# Designing a minibinder for D,D-heptose 1,7-bisphosphate phosphatase

This site on the bacterial enzyme D,D-heptose 1,7-bisphosphate phosphatase poses a mixed chemical problem. Its helices and loops set greasy surfaces beside acidic and basic side chains, and a 64-residue binder must accommodate them all. Every structure and binding outcome here is computed rather than measured.

Target sequence: MKIVFCDRDGVINRDSDQYVKTWEEFEFLSGSLEALAMLKDAGFSLVIVTNQSILGRGMIAPETLSRTHENMAKAVREAGGGITDIFFCPHKPADGCECRKPKPGMILSAAKKYGIDPKDAFMIGDSAKDMDAAGRAGIGKTVLVATGNGLKARAECMEKNIRVDLFCDDLLAAAKWIASQNGA

Starting binder: MSRAEAAARRRRLIREVLELLAGVPHGDGDEDDPEYRRRAAAFSTPARLRRARRLLREIDELDQ

Folding the sequences together gives this model.
Amino acid sequence: MKIVFCDRDGVINRDSDQYVKTWEEFEFLSGSLEALAMLKDAGFSLVIVTNQSILGRGMIAPETLSRTHENMAKAVREAGGGITDIFFCPHKPADGCECRKPKPGMILSAAKKYGIDPKDAFMIGDSAKDMDAAGRAGIGKTVLVATGNGLKARAECMEKNIRVDLFCDDLLAAAKWIASQNGA
Amino acid sequence: MSRAEAAARRRRLIREVLELLAGVPHGDGDEDDPEYRRRAAAFSTPARLRRARRLLREIDELDQ
């Protein structure tokens, strides 16, 4: 099983300073649907790992997040892609959980669930938290996209010596690179 | 340019990108906090993003 771990906001869909709370607020970034179809065609299983503090903040009900993710998955399938699983952290930063990125808990839980070694997986993100979580989990190759917070994240990773294997424009560029490695 | 000068310039360029896009008044802010997110978004204008891209390219050139 070949896994690509992927952040949601700022990578798949447009991020918002007002949070993306509902399906009605969810908007795919240009090229995201094509990118996910390409990854599926290359034989990758996509696993989303996303911090969703809006739950812990009481801004939405769990059913609202489930509806958003169901509709997102439907749109991805209709475009020829697929989402194998979604791991989310409902906590605020101050809650002290083990799952909120940059902690590796969601990645490690997925690796255990699917019986894979993180060193054989990829991670795509737009933040230093994503790259840091991937490094802590032992992810083999990491991709930072320039969408979302990616420009700031690039500088943060350089400053903190956080490994980034590829910095590229967006999810479609990330998918092309991943498919070209040894999974296609 | 000497290696020391290049390293110093690299550090200054990295700091410049962070200041350009940070929007945070202090380093211990909760980046998920609504007020922090609002300020960060206000700082990430198209002009600032274009400048950040240019600075990042300059850093890449120093790393060659």

Each round makes replacements in the parent, the best binder so far.

## Round 1

Problem: Would you expect R10W, L18Q and E31D to loosen the binder's hold?

Solution: Yes, the predicted hold is far looser, so the parent stays. In binder helix 1, Trp10 gains packing against target Met158, but Gln18 trades leucine's packing on target Ala155, Glu156 and Glu159 for a hydrogen bond to Glu159. The binder's loop keeps its salt bridge to target Lys129. Lost nonpolar contact may explain the decline.

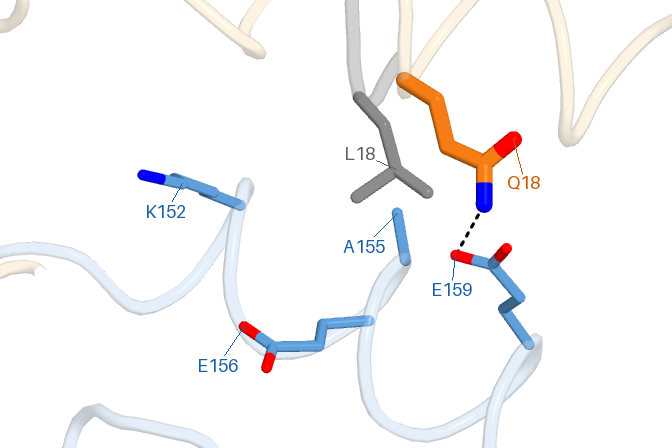
L18Q near target Lys152, Ala155, Glu156 and Glu159, with the old side chain gray, the new one orange and target residues blue. Each close-up shows one of several predicted models, with close polar atoms joined by dashes; only those that persist from model to model count as bonds in the text.

## Round 2

Problem: Would V17I, F43P and S44N be worth keeping?

Solution: Not especially; predicted binding barely changes, and the parent stays. Binder Ile17, in helix 1, rests on target Ala155 as valine did, while positions 43 and 44 have no lasting target contact before or after. Elsewhere, binder helix 3 gains contacts and Asp32 loses some, perhaps offsetting each other.

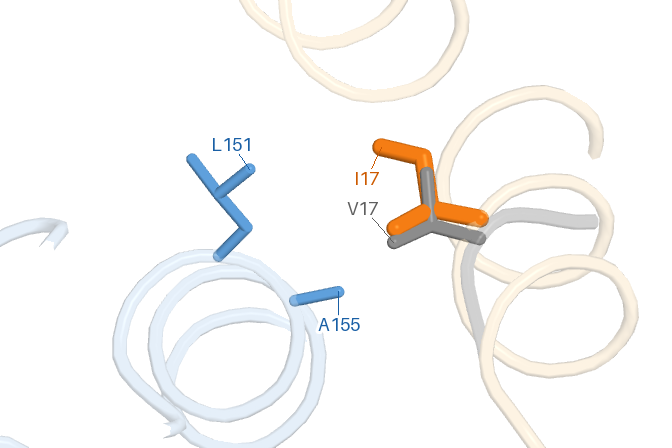
V17I beside target Leu151 and Ala155.

## Round 3

Problem: Do V17I, A22T and E31D make the binder stickier?

Solution: Yes, it is predicted to be stickier and becomes the parent. Binder Thr22, in helix 1, packs against target Lys152, which alanine only grazed. Ile17 and Asp31 preserve the contacts with target Ala155 and Lys129, and binder Leu56 now reaches target Met158 and Phe167. Fuller packing may help, though no single replacement can claim the gain.

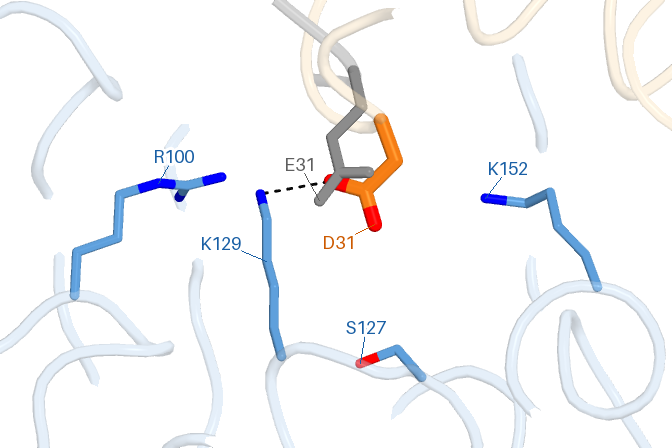
E31D with target Arg100, Ser127, Lys129 and Lys152.

## Round 4

Problem: If the binder carried D31N, Y36R and L49E, would binding get stronger?

Solution: No, predicted binding weakens sharply, and the parent stays. The binder's neutral Asn31 loses the salt bridge to target Lys129, and Arg36 in helix 2 finds no steady partner. In helix 3, Glu49 still touches target Leu151 but puts charge against a greasy side chain, a likely cost.

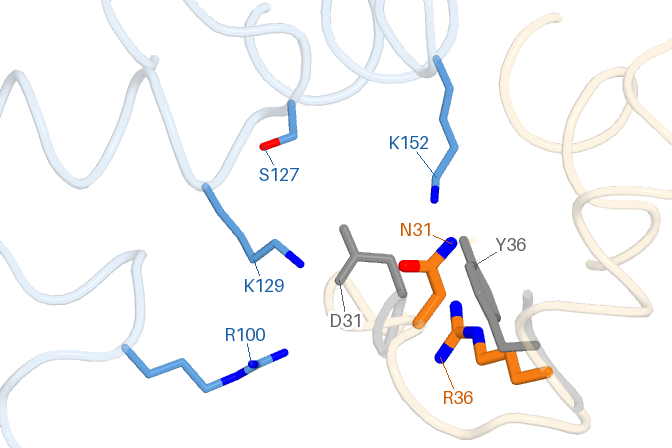
D31N and Y36R with target Arg100, Ser127, Lys129 and Lys152.

## Round 5

Problem: With I14R, D31Y and L49K, would the complex be more or less stable?

Solution: Far less stable in the model, so the parent stays. Binder Arg14, in helix 1, gains a salt bridge to target Glu159 but leaves Ala155. Tyr31 packs on target Lys152 instead of pairing with Lys129, and Lys49 brings charge to target Leu151. The new bridge apparently cannot compensate.

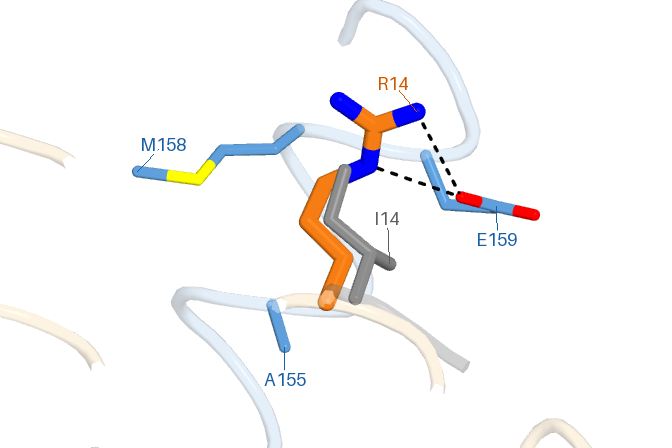
I14R near target Ala155, Met158 and Glu159.

## Round 6

Problem: Does the I17L, D30F and L49A variant weaken or strengthen the association?

Solution: It greatly weakens the predicted association and is dropped. Binder Leu17 still meets target Ala155, but Phe30 loses the loop's contact with target Pro93. Small Ala49 hardly reaches target Leu151, and binder Leu56 slips off it too, suggesting that this leucine needs fuller cover.

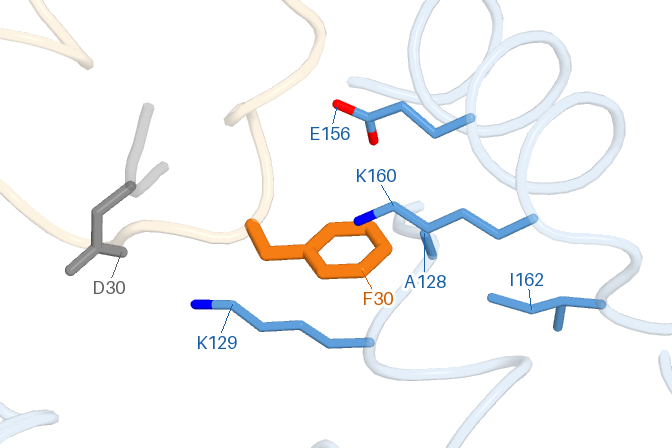
D30F, with the old binder laid onto the new pose, and target Ala128, Lys129, Glu156, Lys160 and Ile162.

## Round 7

Problem: Would you expect L18H, R37H and A41N to loosen the hold?

Solution: Yes, the modelled hold is much looser, and the parent stays. Binder His18 moves from target Ala155 and Glu156 to Lys152. In helix 2, Asn41 keeps alanine's contact with target Asp17, but His37 loses arginine's salt bridge to target Asp15, hydrogen bond to the Ser16 backbone and packing on Asp17 and Tyr19. Shorter, mostly neutral histidine seems a poor substitute there.

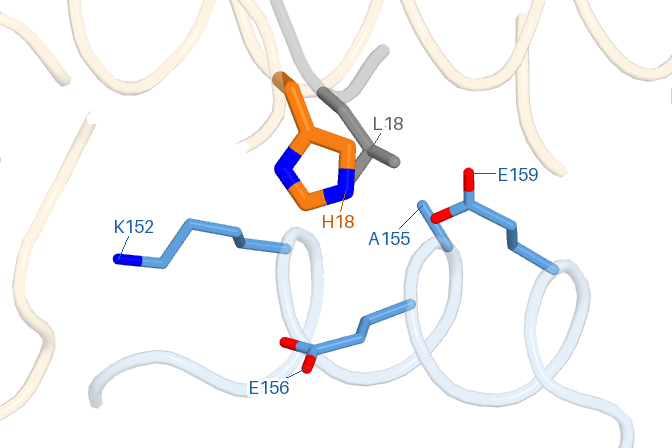
L18H near target Lys152, Ala155, Glu156 and Glu159.

## Round 8

Problem: Would L18R, Y36R and A40P be worth adopting?

Solution: No, predicted binding declines steeply, and the parent stays. Binder Arg18 swaps its packing on target Ala155 and Glu156 for a salt bridge to Glu159, and Arg36 hydrogen-bonds to the backbone of target Ser16 and Asp17. Pro40 makes no steady contact but may distort helix 2. The pose shifts, costing binder Asp32 its hydrogen bonds to target Tyr19 and Ser53.

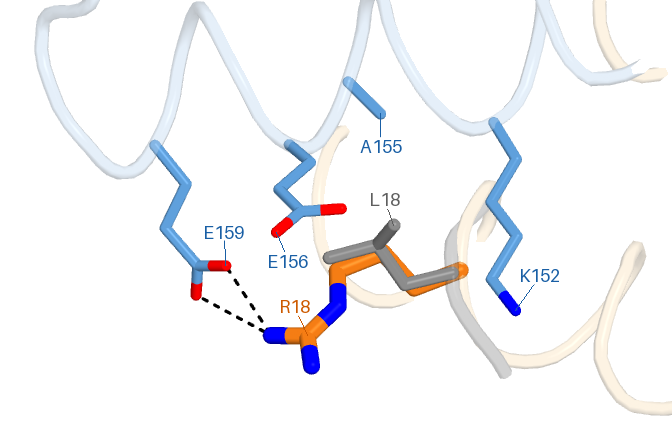
L18R near target Lys152, Ala155, Glu156 and Glu159.

## Round 9

Problem: Do D30I, A41G and R53M make the binder stickier?

Solution: No, it is predicted to be far less sticky and is set aside. Binder Ile30 leaves target Pro93, and Gly41, lacking a side chain, scarcely touches target Asp17. In helix 3, Met53 retains packing on target Leu151 but cannot form arginine's salt bridge to Asp169. Any of these losses could contribute.

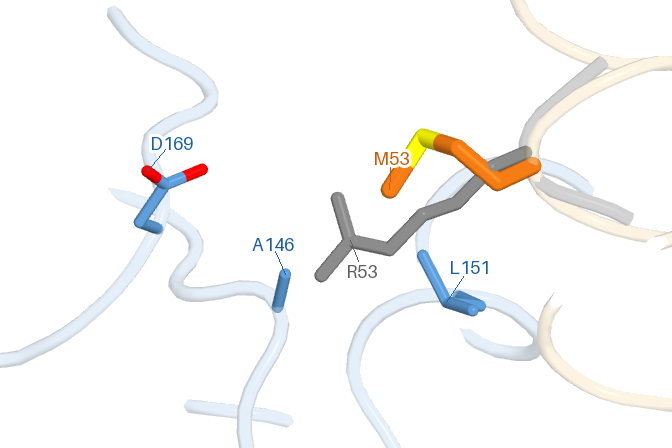
R53M with target Ala146, Leu151 and Asp169.

## Round 10

Problem: If the binder carried L21F, T22W and H26N, would binding get stronger?

Solution: No, computed binding is much weaker, so the parent stays. In binder helix 1, Phe21 keeps leucine's contacts with target Leu151 and Lys152, while Trp22 loses Lys152. The loop's Asn26 hydrogen-bonds to that lysine, but the pose shifts and binder Asp32 loses hydrogen bonds to target Tyr19, Ser53 and Arg57. The added rings may be too bulky.

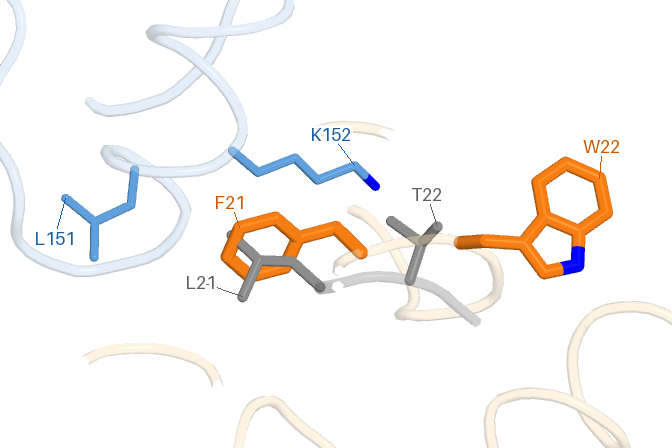
L21F and T22W beside target Leu151 and Lys152.

## Round 11

Problem: Would R37Y, R53V and L56I leave the complex more or less stable?

Solution: Far less stable by prediction, and the parent stays. The model cannot place this variant reliably, so its contacts are unknown. It removes the binder arginines that paired with target Asp15 and Asp169, and reshapes the helix 3 leucine that lay against target Leu151, Arg154, Met158 and Phe167.

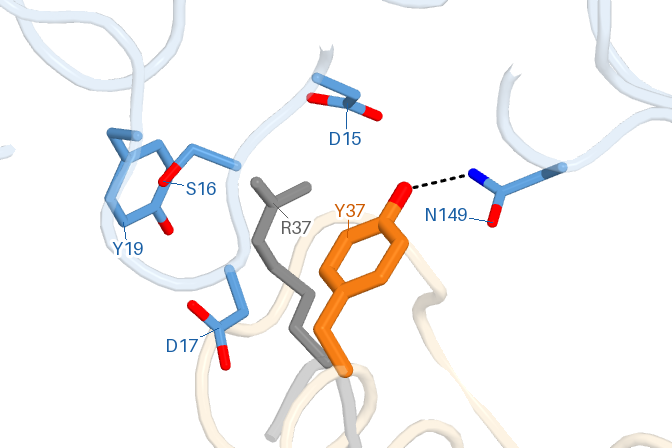
R37Y with target Asp15, Ser16, Asp17, Tyr19 and Asn149.

## Round 12

Problem: Does the D33E, F43H and R48A variant weaken or strengthen the association?

Solution: It strengthens the predicted association and becomes the parent. In the binder's loop, Glu33 forms a salt bridge with target Arg57, which the shorter aspartate only brushed. Positions 43 and 48, in helices 2 and 3, make no steady contact before or after. The longer acid is a plausible cause, though it is not tested alone.

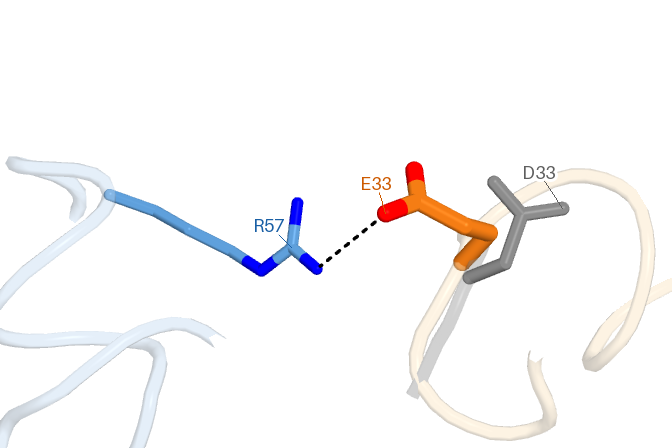
D33E beside target Arg57.

## Round 13

Problem: Would you expect D30R, E33M and R53K to loosen the hold?

Solution: Yes, the predicted hold loosens greatly, and the parent stays. Binder Arg30 loses target Pro93, and Met33 loses the bridge to target Arg57. Lys53 packs on target Leu151 as arginine did. Stripping negative charge from the binder's loop probably makes it a poorer match for the basic residues opposite.

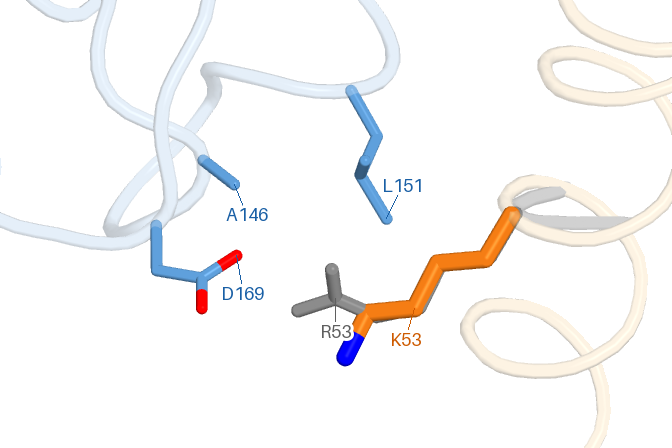
R53K with target Ala146, Leu151 and Asp169.

## Round 14

Problem: Would R15Y, D31G and D32L be worth keeping?

Solution: No, modelled binding falls heavily, so the parent stays. Binder Tyr15, in helix 1, gains packing on target Glu159, but Gly31 forfeits salt bridges to target Lys129 and Lys152. Leu32 loses aspartate's whole network with target Tyr19, Ser53, Arg57, Pro93 and Arg100, which likely unmoors the loop.

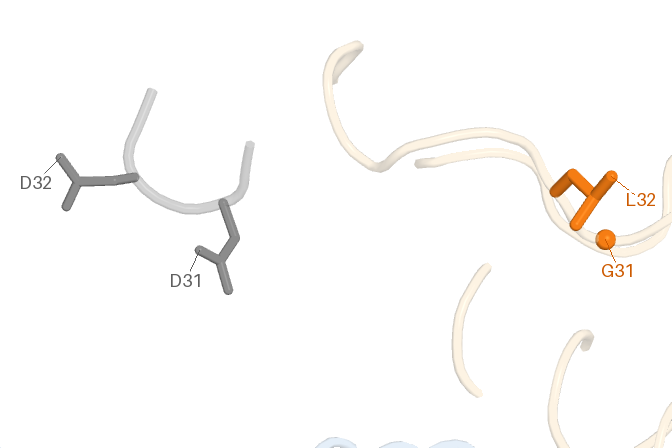
D32L and D31G, with the old binder laid onto the new pose and no target residue near enough to draw.

## Round 15

Problem: Do L18I, E33M and P34R make the binder stickier?

Solution: No, predicted stickiness drops sharply, and the parent stays. Binder Ile18 keeps target Ala155 and Glu156 and adds Glu159. However, Met33 loses target Arg57, Arg34 in helix 2 finds no partner, and binder Asp31 loses both lysine bridges. The trouble appears to lie around the loop.

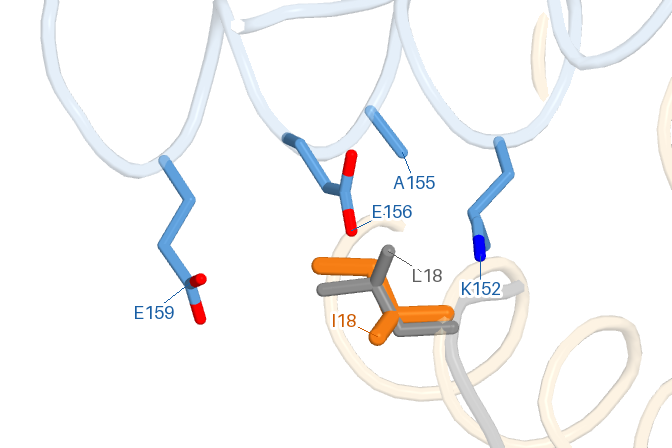
L18I near target Lys152, Ala155, Glu156 and Glu159.

## What this target wants

The best design comes from round 12 and carries V17I, A22T, E31D, D33E, F43H and R48A. Its interface is confidently modelled, and its predicted binding is far better than the starting binder's.

Final binder: MSRAEAAARRRRLIREILELLTGVPHGDGDDDEPEYRRRAAAHSTPAALRRARRLLREIDELDQ

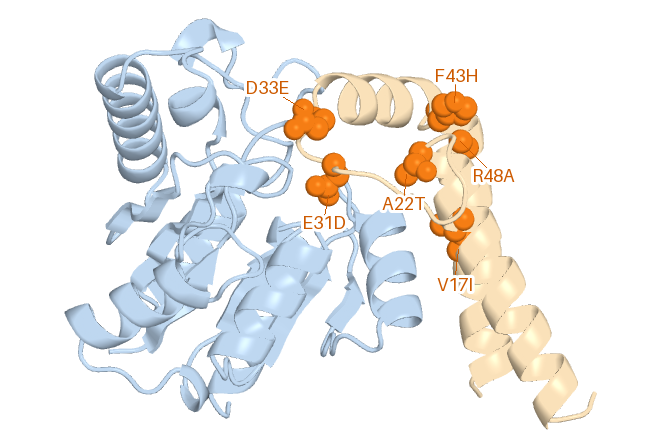
The final complex, with the target pale blue, the binder pale orange and side chains that differ from the start as orange spheres.

The predictions favor aliphatic side chains at binder positions 14, 17, 18, 21, 49, 56 and 59, covering the target helix around Leu151, Ala155 and Met158, with a modest threonine at 22 against target Lys152.

They also favor an acidic binder loop. Asp30 lies against target Pro93, Asp31 pairs with Lys129 and Lys152, Asp32 with Arg57 and Arg100, and Glu33 with Arg57. Binder Arg37 supplies the opposite charge for target Asp15, while Ala41 and Arg53 pack on target Asp17 and Leu151.

The changes to avoid are removing those loop acids or either arginine, putting polar groups in place of the nonpolar contacts, shrinking position 49 and crowding positions 21 and 22. Because replacements always come in groups, these preferences are inferences from the combined results.